# Redesigning a minibinder against carbon monoxide dehydrogenase

The target was carbon monoxide dehydrogenase from Alphaproteobacteria, possibly a single domain of it: MELSDEIEIPGKRDDVFAKLIDPEILKECIPGCEELSLTAENEYSAKVLLKIGPIKARFSGSVTLDTTNAPESLTLSGAGEGGIAGFAKGGAEVELIDEGEITTLKYQAKAETGGKIAQLGSRLITSTARKLAKAFFQSFETIMTGNKEA

The starting design was a 91-residue minibinder: MSIMERALEFMKENDFDPDVFVTFYRIKDFVKEDDDNLDYLLSMTEDEFLKFFFITVIVNYDYDEEDYRFSEEQKRQIREIHRRLKELKRQ

The predicted pose of the binder on its target:
Amino acid sequence: MELSDEIEIPGKRDDVFAKLIDPEILKECIPGCEELSLTAENEYSAKVLLKIGPIKARFSGSVTLDTTNAPESLTLSGAGEGGIAGFAKGGAEVELIDEGEITTLKYQAKAETGGKIAQLGSRLITSTARKLAKAFFQSFETIMTGNKEA
Amino acid sequence: MSIMERALEFMKENDFDPDVFVTFYRIKDFVKEDDDNLDYLLSMTEDEFLKFFFITVIVNYDYDEEDYRFSEEQKRQIREIHRRLKELKRQ
């Protein structure tokens, strides 16, 4: 499954990038996130309760960031497991375009799923992923709007 | 009444297995989230719907697939409600 989108985020590019890698901000923005913590430089451990159609399942896993092109771009890769529900793995590439007081964020994401959730079909998995991405960036935009003055 | 609510009434009137009924109620909530979700369910074959229903049960209740099975009566009921949804849609 592949997703891509483009959104405008209030804030200077350096500030947007700093918030994107802040575990406190990410925990607030990730739907269903119960735990998110740095375990090493650019590595996170996460626990997320996901709703996939009529199913709720907890996934635990890790995410690794590649920040070598900060603040212009960010690459994520990770994997999670949810027991009977199965697994998910994938990554995303995020590009930040500096427009002064506004930053344009472009992302491309790919994911693979397996186990019982994969048997639900790609339509449901893709629609779920789109909803999660939309919810994340709406929350992120709200935080950036409220935090301009800080 | 929505199609999903009419299907629930049909299940009550015909004394459907309580576990089938409760699981269908979760599927009703999934349908309420997006109008396209009903069309998704209706596009399934009966075997695909039975599988969807089974996955909904075992994942939500964390059942071991080796230890959990639908009875033959439960399978008949799940297939019956899928056919009933298609009938209600045509009305």
């Amino acid at each position: 499954m592949e997703l891509s989108d483009e959104i405008e985020i209030p804030g200077k590019r350096d500030d947007v990038f700093a918030k994107l890698i802040d575990p406190e901000i990410l925990k607030e923005c990730i739907p269903g996130c119960e735990e998110l913590s740095l375990t090493a430089e650019n590595e996170y451990s996460a626990k997320v309760l996901l709703k996939i159609g009529p199913i709720k399942a907890r996934f635990s896993g890790s995410v690794t960031l590649d920040t070598t092109n900060a603040p212009e771009s960010l690459t994520l890769s990770g994997a999670g497991e949810g027991g009977i529900a199965g697994f998910a793995k994938g990554g995303a590439e995020v590009e930040l375009i500096d427009e002064g007081e506004i930053t344009t964020l472009k992302y491309q994401a790919k994911a693979e799923t397996g186990g019982k959730i994969a048997q639900l079909g790609s339509r449901l998995i893709t629609s779920t992923a789109r909803k999660l991405a939309k919810a994340f960036f709406q929350s992120f935009e709200t935080i950036m709007t409220g935090n301009k003055e800080a | 009444m929505s199609i999903m609510e009419r299907a629930l009434e049909f299940m009550k009137e015909n004394d459907f297995d309580p576990d089938v009924f409760v699981t269908f109620y979760r599927i009703k909530d999934f349908v309420k989230e997006d109008d396209d979700n009903l069309d998704y369910l209706l596009s399934m074959t009966e075997d695909e719907f039975l599988k969807f229903f089974f996955i909904t049960v075992i994942v939500n209740y964390d059942y071991d697939e080796e230890d959990y099975r639908f009875s033959e009566e439960q399978k008949r009921q799940i297939r019956e409600i899928h056919r009933r949804l298609k009938e209600l849609k045509r009305q």

The target site had a hydrophobic middle, formed by Pro54, Ile55, Ile84, Ala85, Leu120 and Leu124, alongside the positively charged Lys51, Lys116, Arg123, Arg130 and Lys131. Every structure and binding outcome here was computed, not measured.

Each variant was made from, and compared with, the best design so far, called the parent sequence.

## Phenylalanine 30 to leucine, aspartate 36 to tyrosine

This pair was predicted to destabilize the complex greatly. In the binder's second helix, Phe30 had rested against target Gly53, Pro54 and Leu124, while Asp36, in the third, only grazed target Arg123. The variant could not be placed reliably, so losing the aromatic ring was only a possible cause.

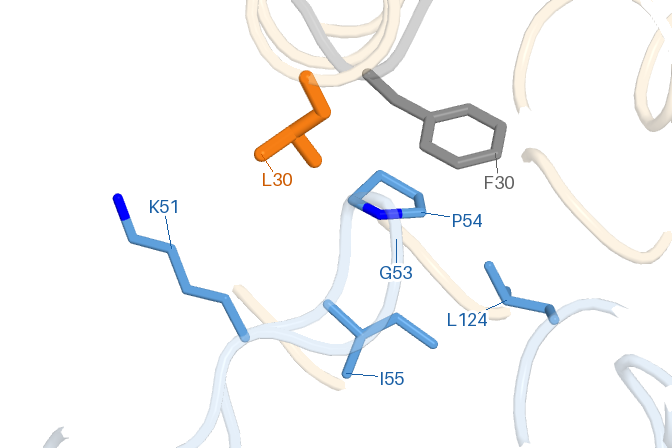
Phenylalanine 30 to leucine, with the old side chain gray, the new one orange, and target residues, including Pro54 and Leu124, blue. In every panel, a dashed line is a polar contact in that particular model; the description keeps to bonds found in a majority of the models.

## Aspartate 34 to tyrosine, isoleucine 55 to glutamine

The result was a large predicted loss, with no dependable binding arrangement. Binder Asp34, in a loop, had lacked a steady partner, but binder Ile55, in the fourth helix, had lain against target Lys116, Gln119 and Leu120. A polar amide may have suited that surface poorly.

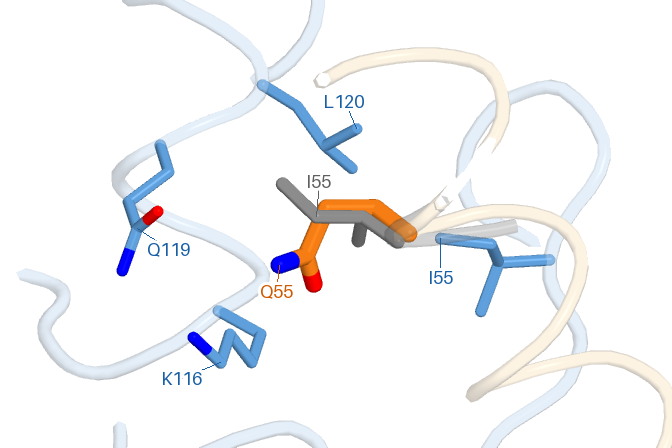
Isoleucine 55 to glutamine, overlaid on the earlier design's pose, with target Lys116, Gln119 and Leu120.

## Phenylalanine 52 to methionine, tyrosine 63 to asparagine

These changes brought a predicted loss. Methionine kept the fourth helix's contacts with target Pro54 and Leu120, and loop position 63 still skimmed target Ile84. The binder even added packing against target Ile55, so the contacts did not explain the decline.

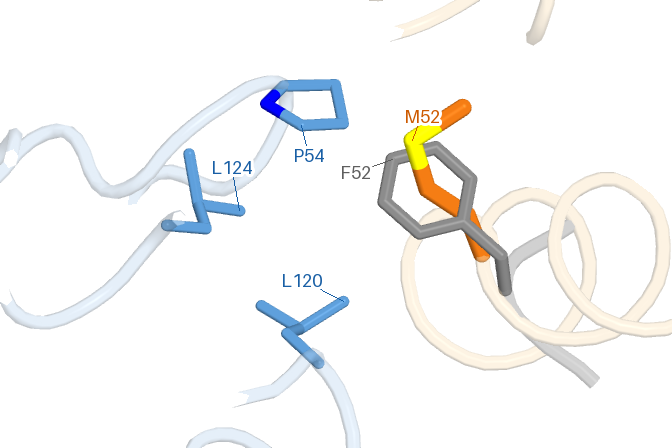
Phenylalanine 52 to methionine, with target Pro54, Leu120 and Leu124.

## Tyrosine 40 to glutamine, lysine 51 to tyrosine

Strong destabilization was predicted. Tyr40, in the binder's third helix, had hydrogen-bonded to the target's Leu120 backbone and leaned on its Arg123 and Leu124. Binder Lys51, in the fourth, had hydrogen-bonded to target Gln119. The variant's placement was too uncertain to tell which interactions survived.

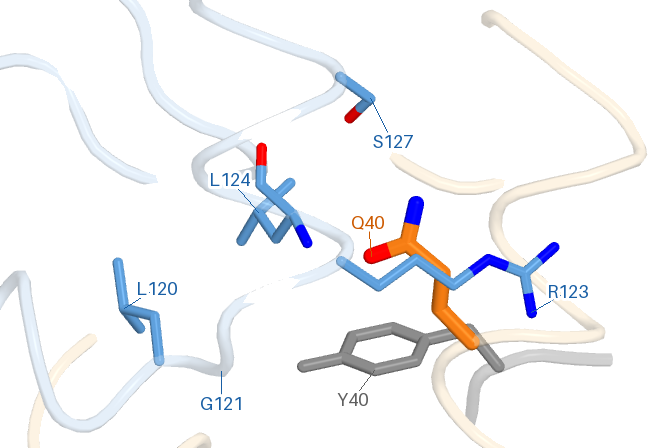
Tyrosine 40 to glutamine, with target Leu120, Arg123 and Leu124.

## Isoleucine 27 to valine, valine 59 to threonine

Here the predicted loss was large. Binder position 27, in the second helix, only brushed target Pro54 either way. In the fourth, Thr59 kept valine's contacts with target Ile55 and Ile84 but traded Ala85 for Lys116. Threonine resembles valine in shape, so putting its hydroxyl among hydrocarbons was a plausible cost.

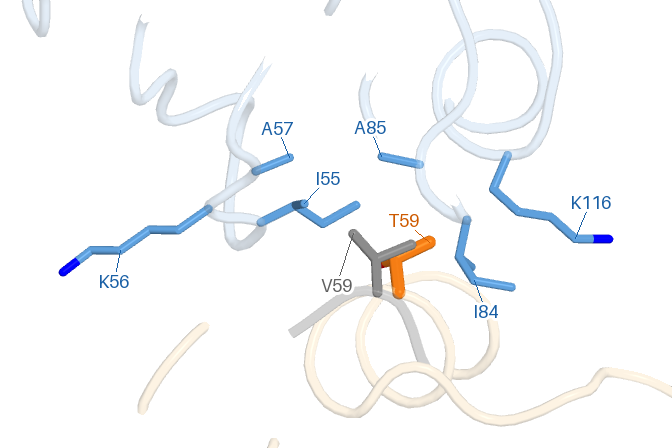
Valine 59 to threonine, with target Ile55, Ile84, Ala85 and Lys116.

## Glutamate 5 to aspartate, methionine 11 to alanine

Predicted stability was essentially unchanged, and the parent sequence was retained. Both positions lay in the binder's first helix, without steady target contact before or after, which probably explained the tolerance.

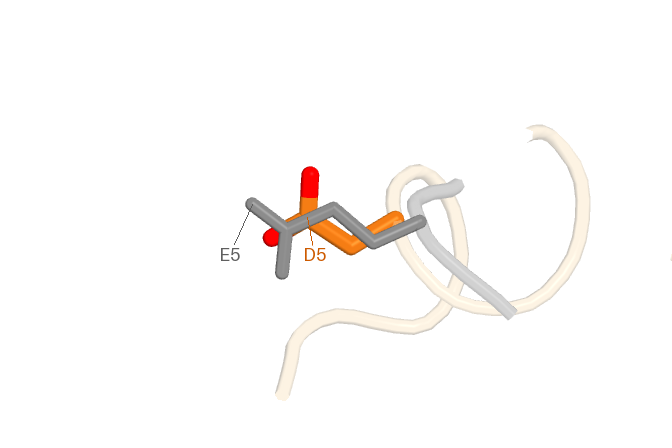
Glutamate 5 to aspartate, with no target residue near enough to draw.

## Phenylalanine 30 to leucine, tyrosine 40 to leucine

The two leucines were predicted to destabilize the complex severely. Both original rings had touched target Leu124, and leucine offers neither a flat face nor a hydroxyl. That may have weakened the patch, though no trustworthy arrangement emerged to show it.

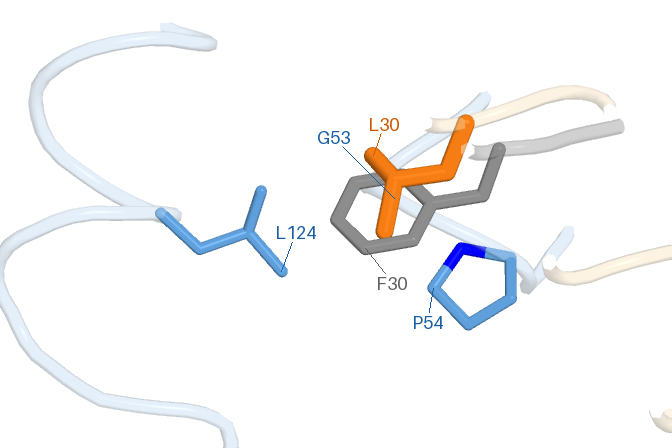
Phenylalanine 30 to leucine, with target Gly53, Pro54 and Leu124.

## Lysine 51 to tyrosine, valine 59 to phenylalanine

A predicted loss followed. Binder Tyr51 preserved the hydrogen bond to target Gln119, and Phe59 added target Lys116 to valine's partners. However, despite gains elsewhere, binder Ile55 lost target Gln119 and Leu120, and binder Ile58 lost target Ile84. The bulkier rings may have unseated the fourth helix.

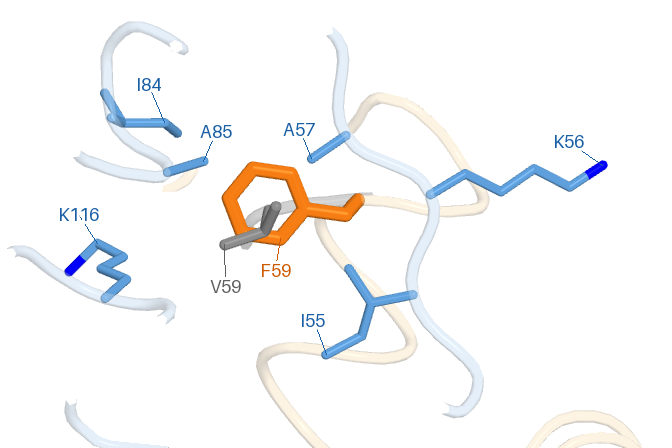
Valine 59 to phenylalanine, with target Ile55, Ile84, Ala85 and Lys116.

## Isoleucine 55 to leucine, glutamate 65 to alanine

This combination was predicted to destabilize the complex. Leucine met the same target residues as isoleucine. In a binder loop, however, Glu65 had formed a salt bridge with target Lys116, which alanine hardly reached. The missing charge pair seemed the likelier cause, although it was not tested alone.

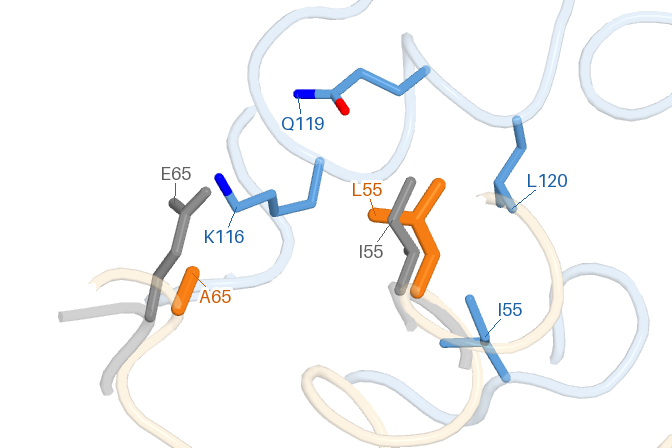
Isoleucine 55 to leucine and glutamate 65 to alanine, with target Lys116, Gln119 and Leu120.

## Arginine 26 to lysine, tyrosine 40 to lysine

The variant suffered a large predicted loss and could not be positioned with confidence. Arg26, in the binder's second helix, had scarcely met target Pro54. Lysine at 40 removed the ring and may have brought an unfavorable positive charge beside target Arg123.

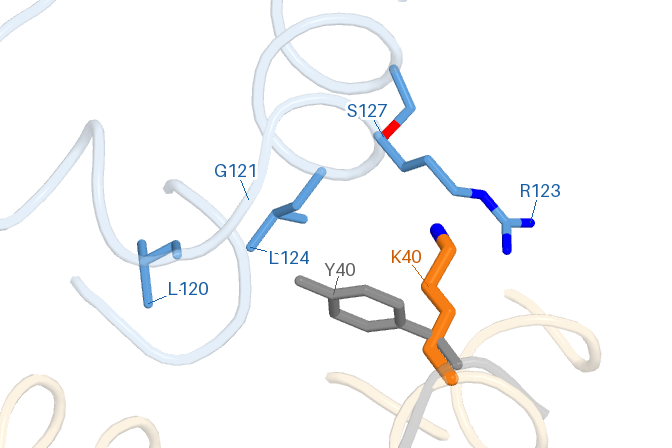
Tyrosine 40 to lysine, with target Leu120, Arg123 and Leu124.

## Phenylalanine 52 to tyrosine, threonine 56 to aspartate

The prediction was sharp destabilization, with no reliable binding geometry. Both original residues, in the binder's fourth helix, had pressed against target Pro54, and Phe52 also against target Leu120. Burying a new hydroxyl and a charge there probably cost favorable interactions with water.

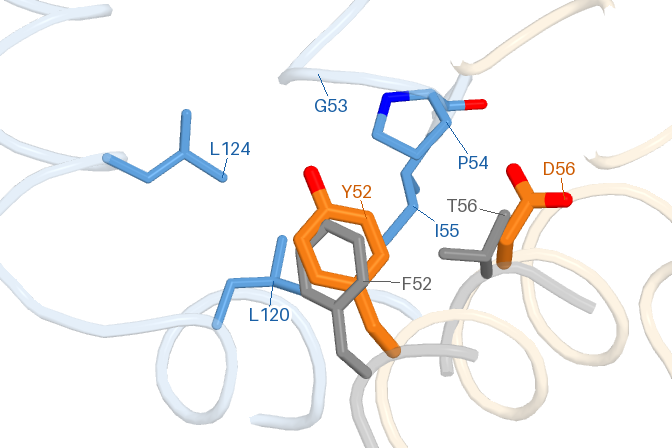
Phenylalanine 52 to tyrosine and threonine 56 to aspartate, with target Pro54 and Leu120.

## Aspartate 36 to glutamate, tyrosine 40 to isoleucine

These changes gave a predicted gain, and both entered the parent sequence. Binder Ile40 kept only target Arg123 among tyrosine's partners, while Glu36 lightly touched target Arg123 and Ser127. Nearby, target Lys131 gained packing and a salt bridge from binder Asp34, and a hydrogen bond from binder Asn37. Perhaps the third helix and its preceding loop had settled differently, but neither change could be credited alone.

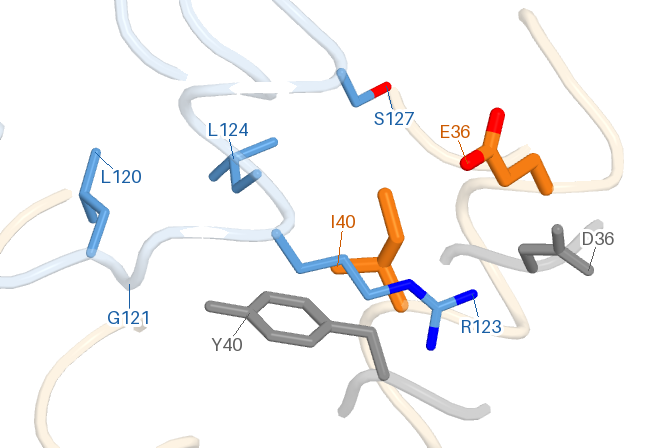
Tyrosine 40 to isoleucine and aspartate 36 to glutamate, with target Arg123, Leu124 and Ser127.

## Phenylalanine 30 to histidine, isoleucine 40 to leucine

Against the new parent sequence, the predicted loss was large. The smaller, more polar His30 kept target Gly53 and Pro54 but lost Leu124. Binder Leu40 picked up that leucine, yet binder Phe52 let go of it, and Asn37's bond to target Lys131 disappeared. The disturbance apparently spread beyond the changed positions.

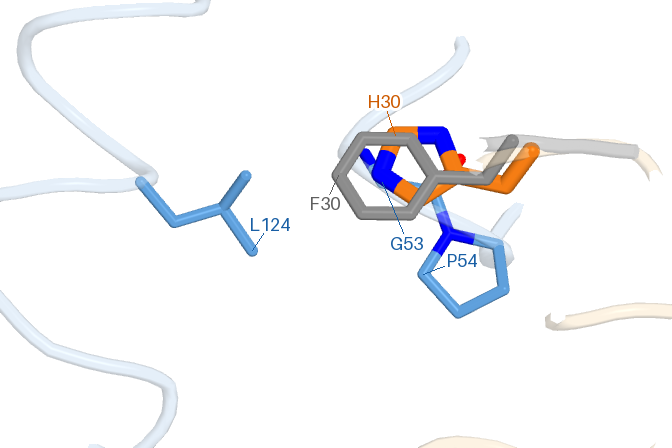
Phenylalanine 30 to histidine, with target Gly53, Pro54 and Leu124.

## Lysine 51 to threonine, asparagine 60 to tryptophan

Together, these were predicted to destabilize the complex greatly. Binder Thr51 settled against target Gln119, which lysine by then only grazed. Asn60, in the fourth helix, had hydrogen-bonded to the target backbone at Pro54 and Lys56, whereas tryptophan kept only the former. An amide can both donate and accept hydrogen bonds, which may have mattered here. Packing shifted elsewhere too, and binder Asn37 lost its bond to target Lys131.

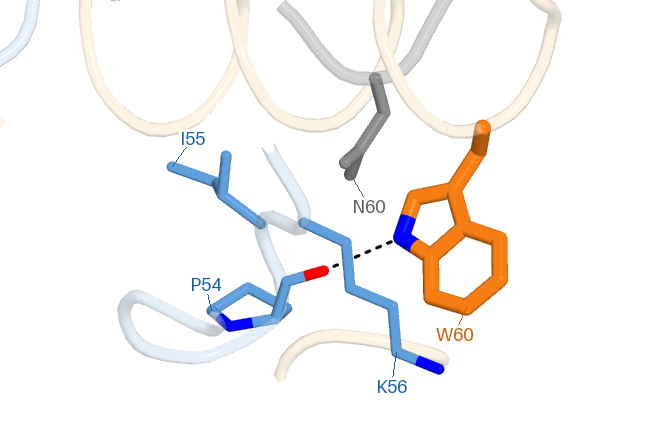
Asparagine 60 to tryptophan, with target Pro54, Ile55 and Lys56.

## Lysine 12 to valine, phenylalanine 30 to tryptophan

This pair was predicted to stabilize the complex and was carried forward. Position 12, in the binder's first helix, made no steady target contact either way. Trp30 retained target Gly53, Pro54 and Leu124, and binder Glu36 gained a hydrogen bond to target Ser127. The broader ring plausibly covered the patch better, though valine may also have contributed.

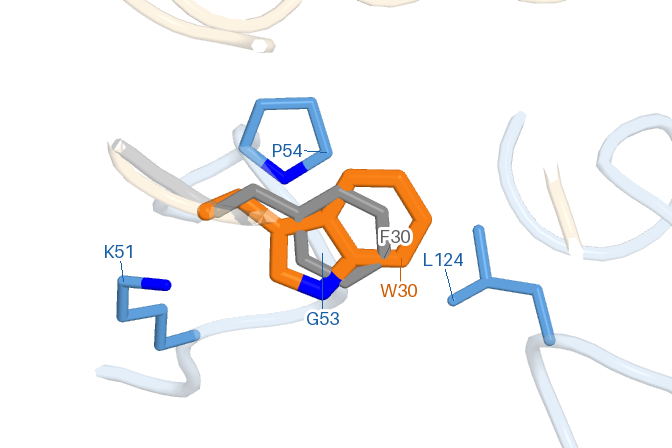
Phenylalanine 30 to tryptophan, with target Gly53, Pro54 and Leu124.

## The design with Val12, Trp30, Glu36 and Ile40

The best design, a large predicted gain over the start, was: MSIMERALEFMVENDFDPDVFVTFYRIKDWVKEDDENLDILLSMTEDEFLKFFFITVIVNYDYDEEDYRFSEEQKRQIREIHRRLKELKRQ

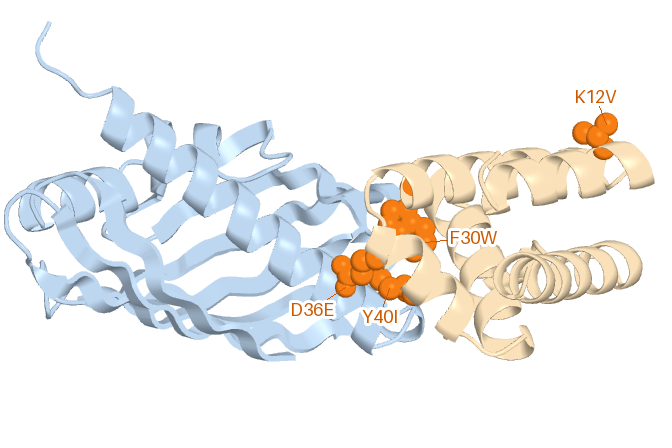
The final complex, with the target pale blue, the binder pale orange, and side chains that differ from the start as orange spheres.

So what did this target want? Because changes always came in pairs, preferences at single positions remained inferences.

At the center, the predictions favored large, hydrophobic aromatics at binder positions 30 and 52, against target Pro54 and Leu124. They favored keeping binder Ile55, Thr56 and Val59 for packing, alongside the untested Ile58, and Asn60 for hydrogen bonds to the target backbone. At binder position 40, isoleucine accompanied by Glu36 did best, and tyrosine's hydrogen bond appeared dispensable.

Around the edge, the favored design paired acidic Glu33, Asp34, Glu36 and Glu65 with target Lys51, Lys131, Arg130 and Lys116, respectively, while binder Asn37 and Ser43 supplied hydrogen bonds.

The predictions argued against shrinking binder position 30, adding polarity to the hydrophobic center, crowding positions 59 and 60, placing a positive charge at 40, or removing the negative charge at 65.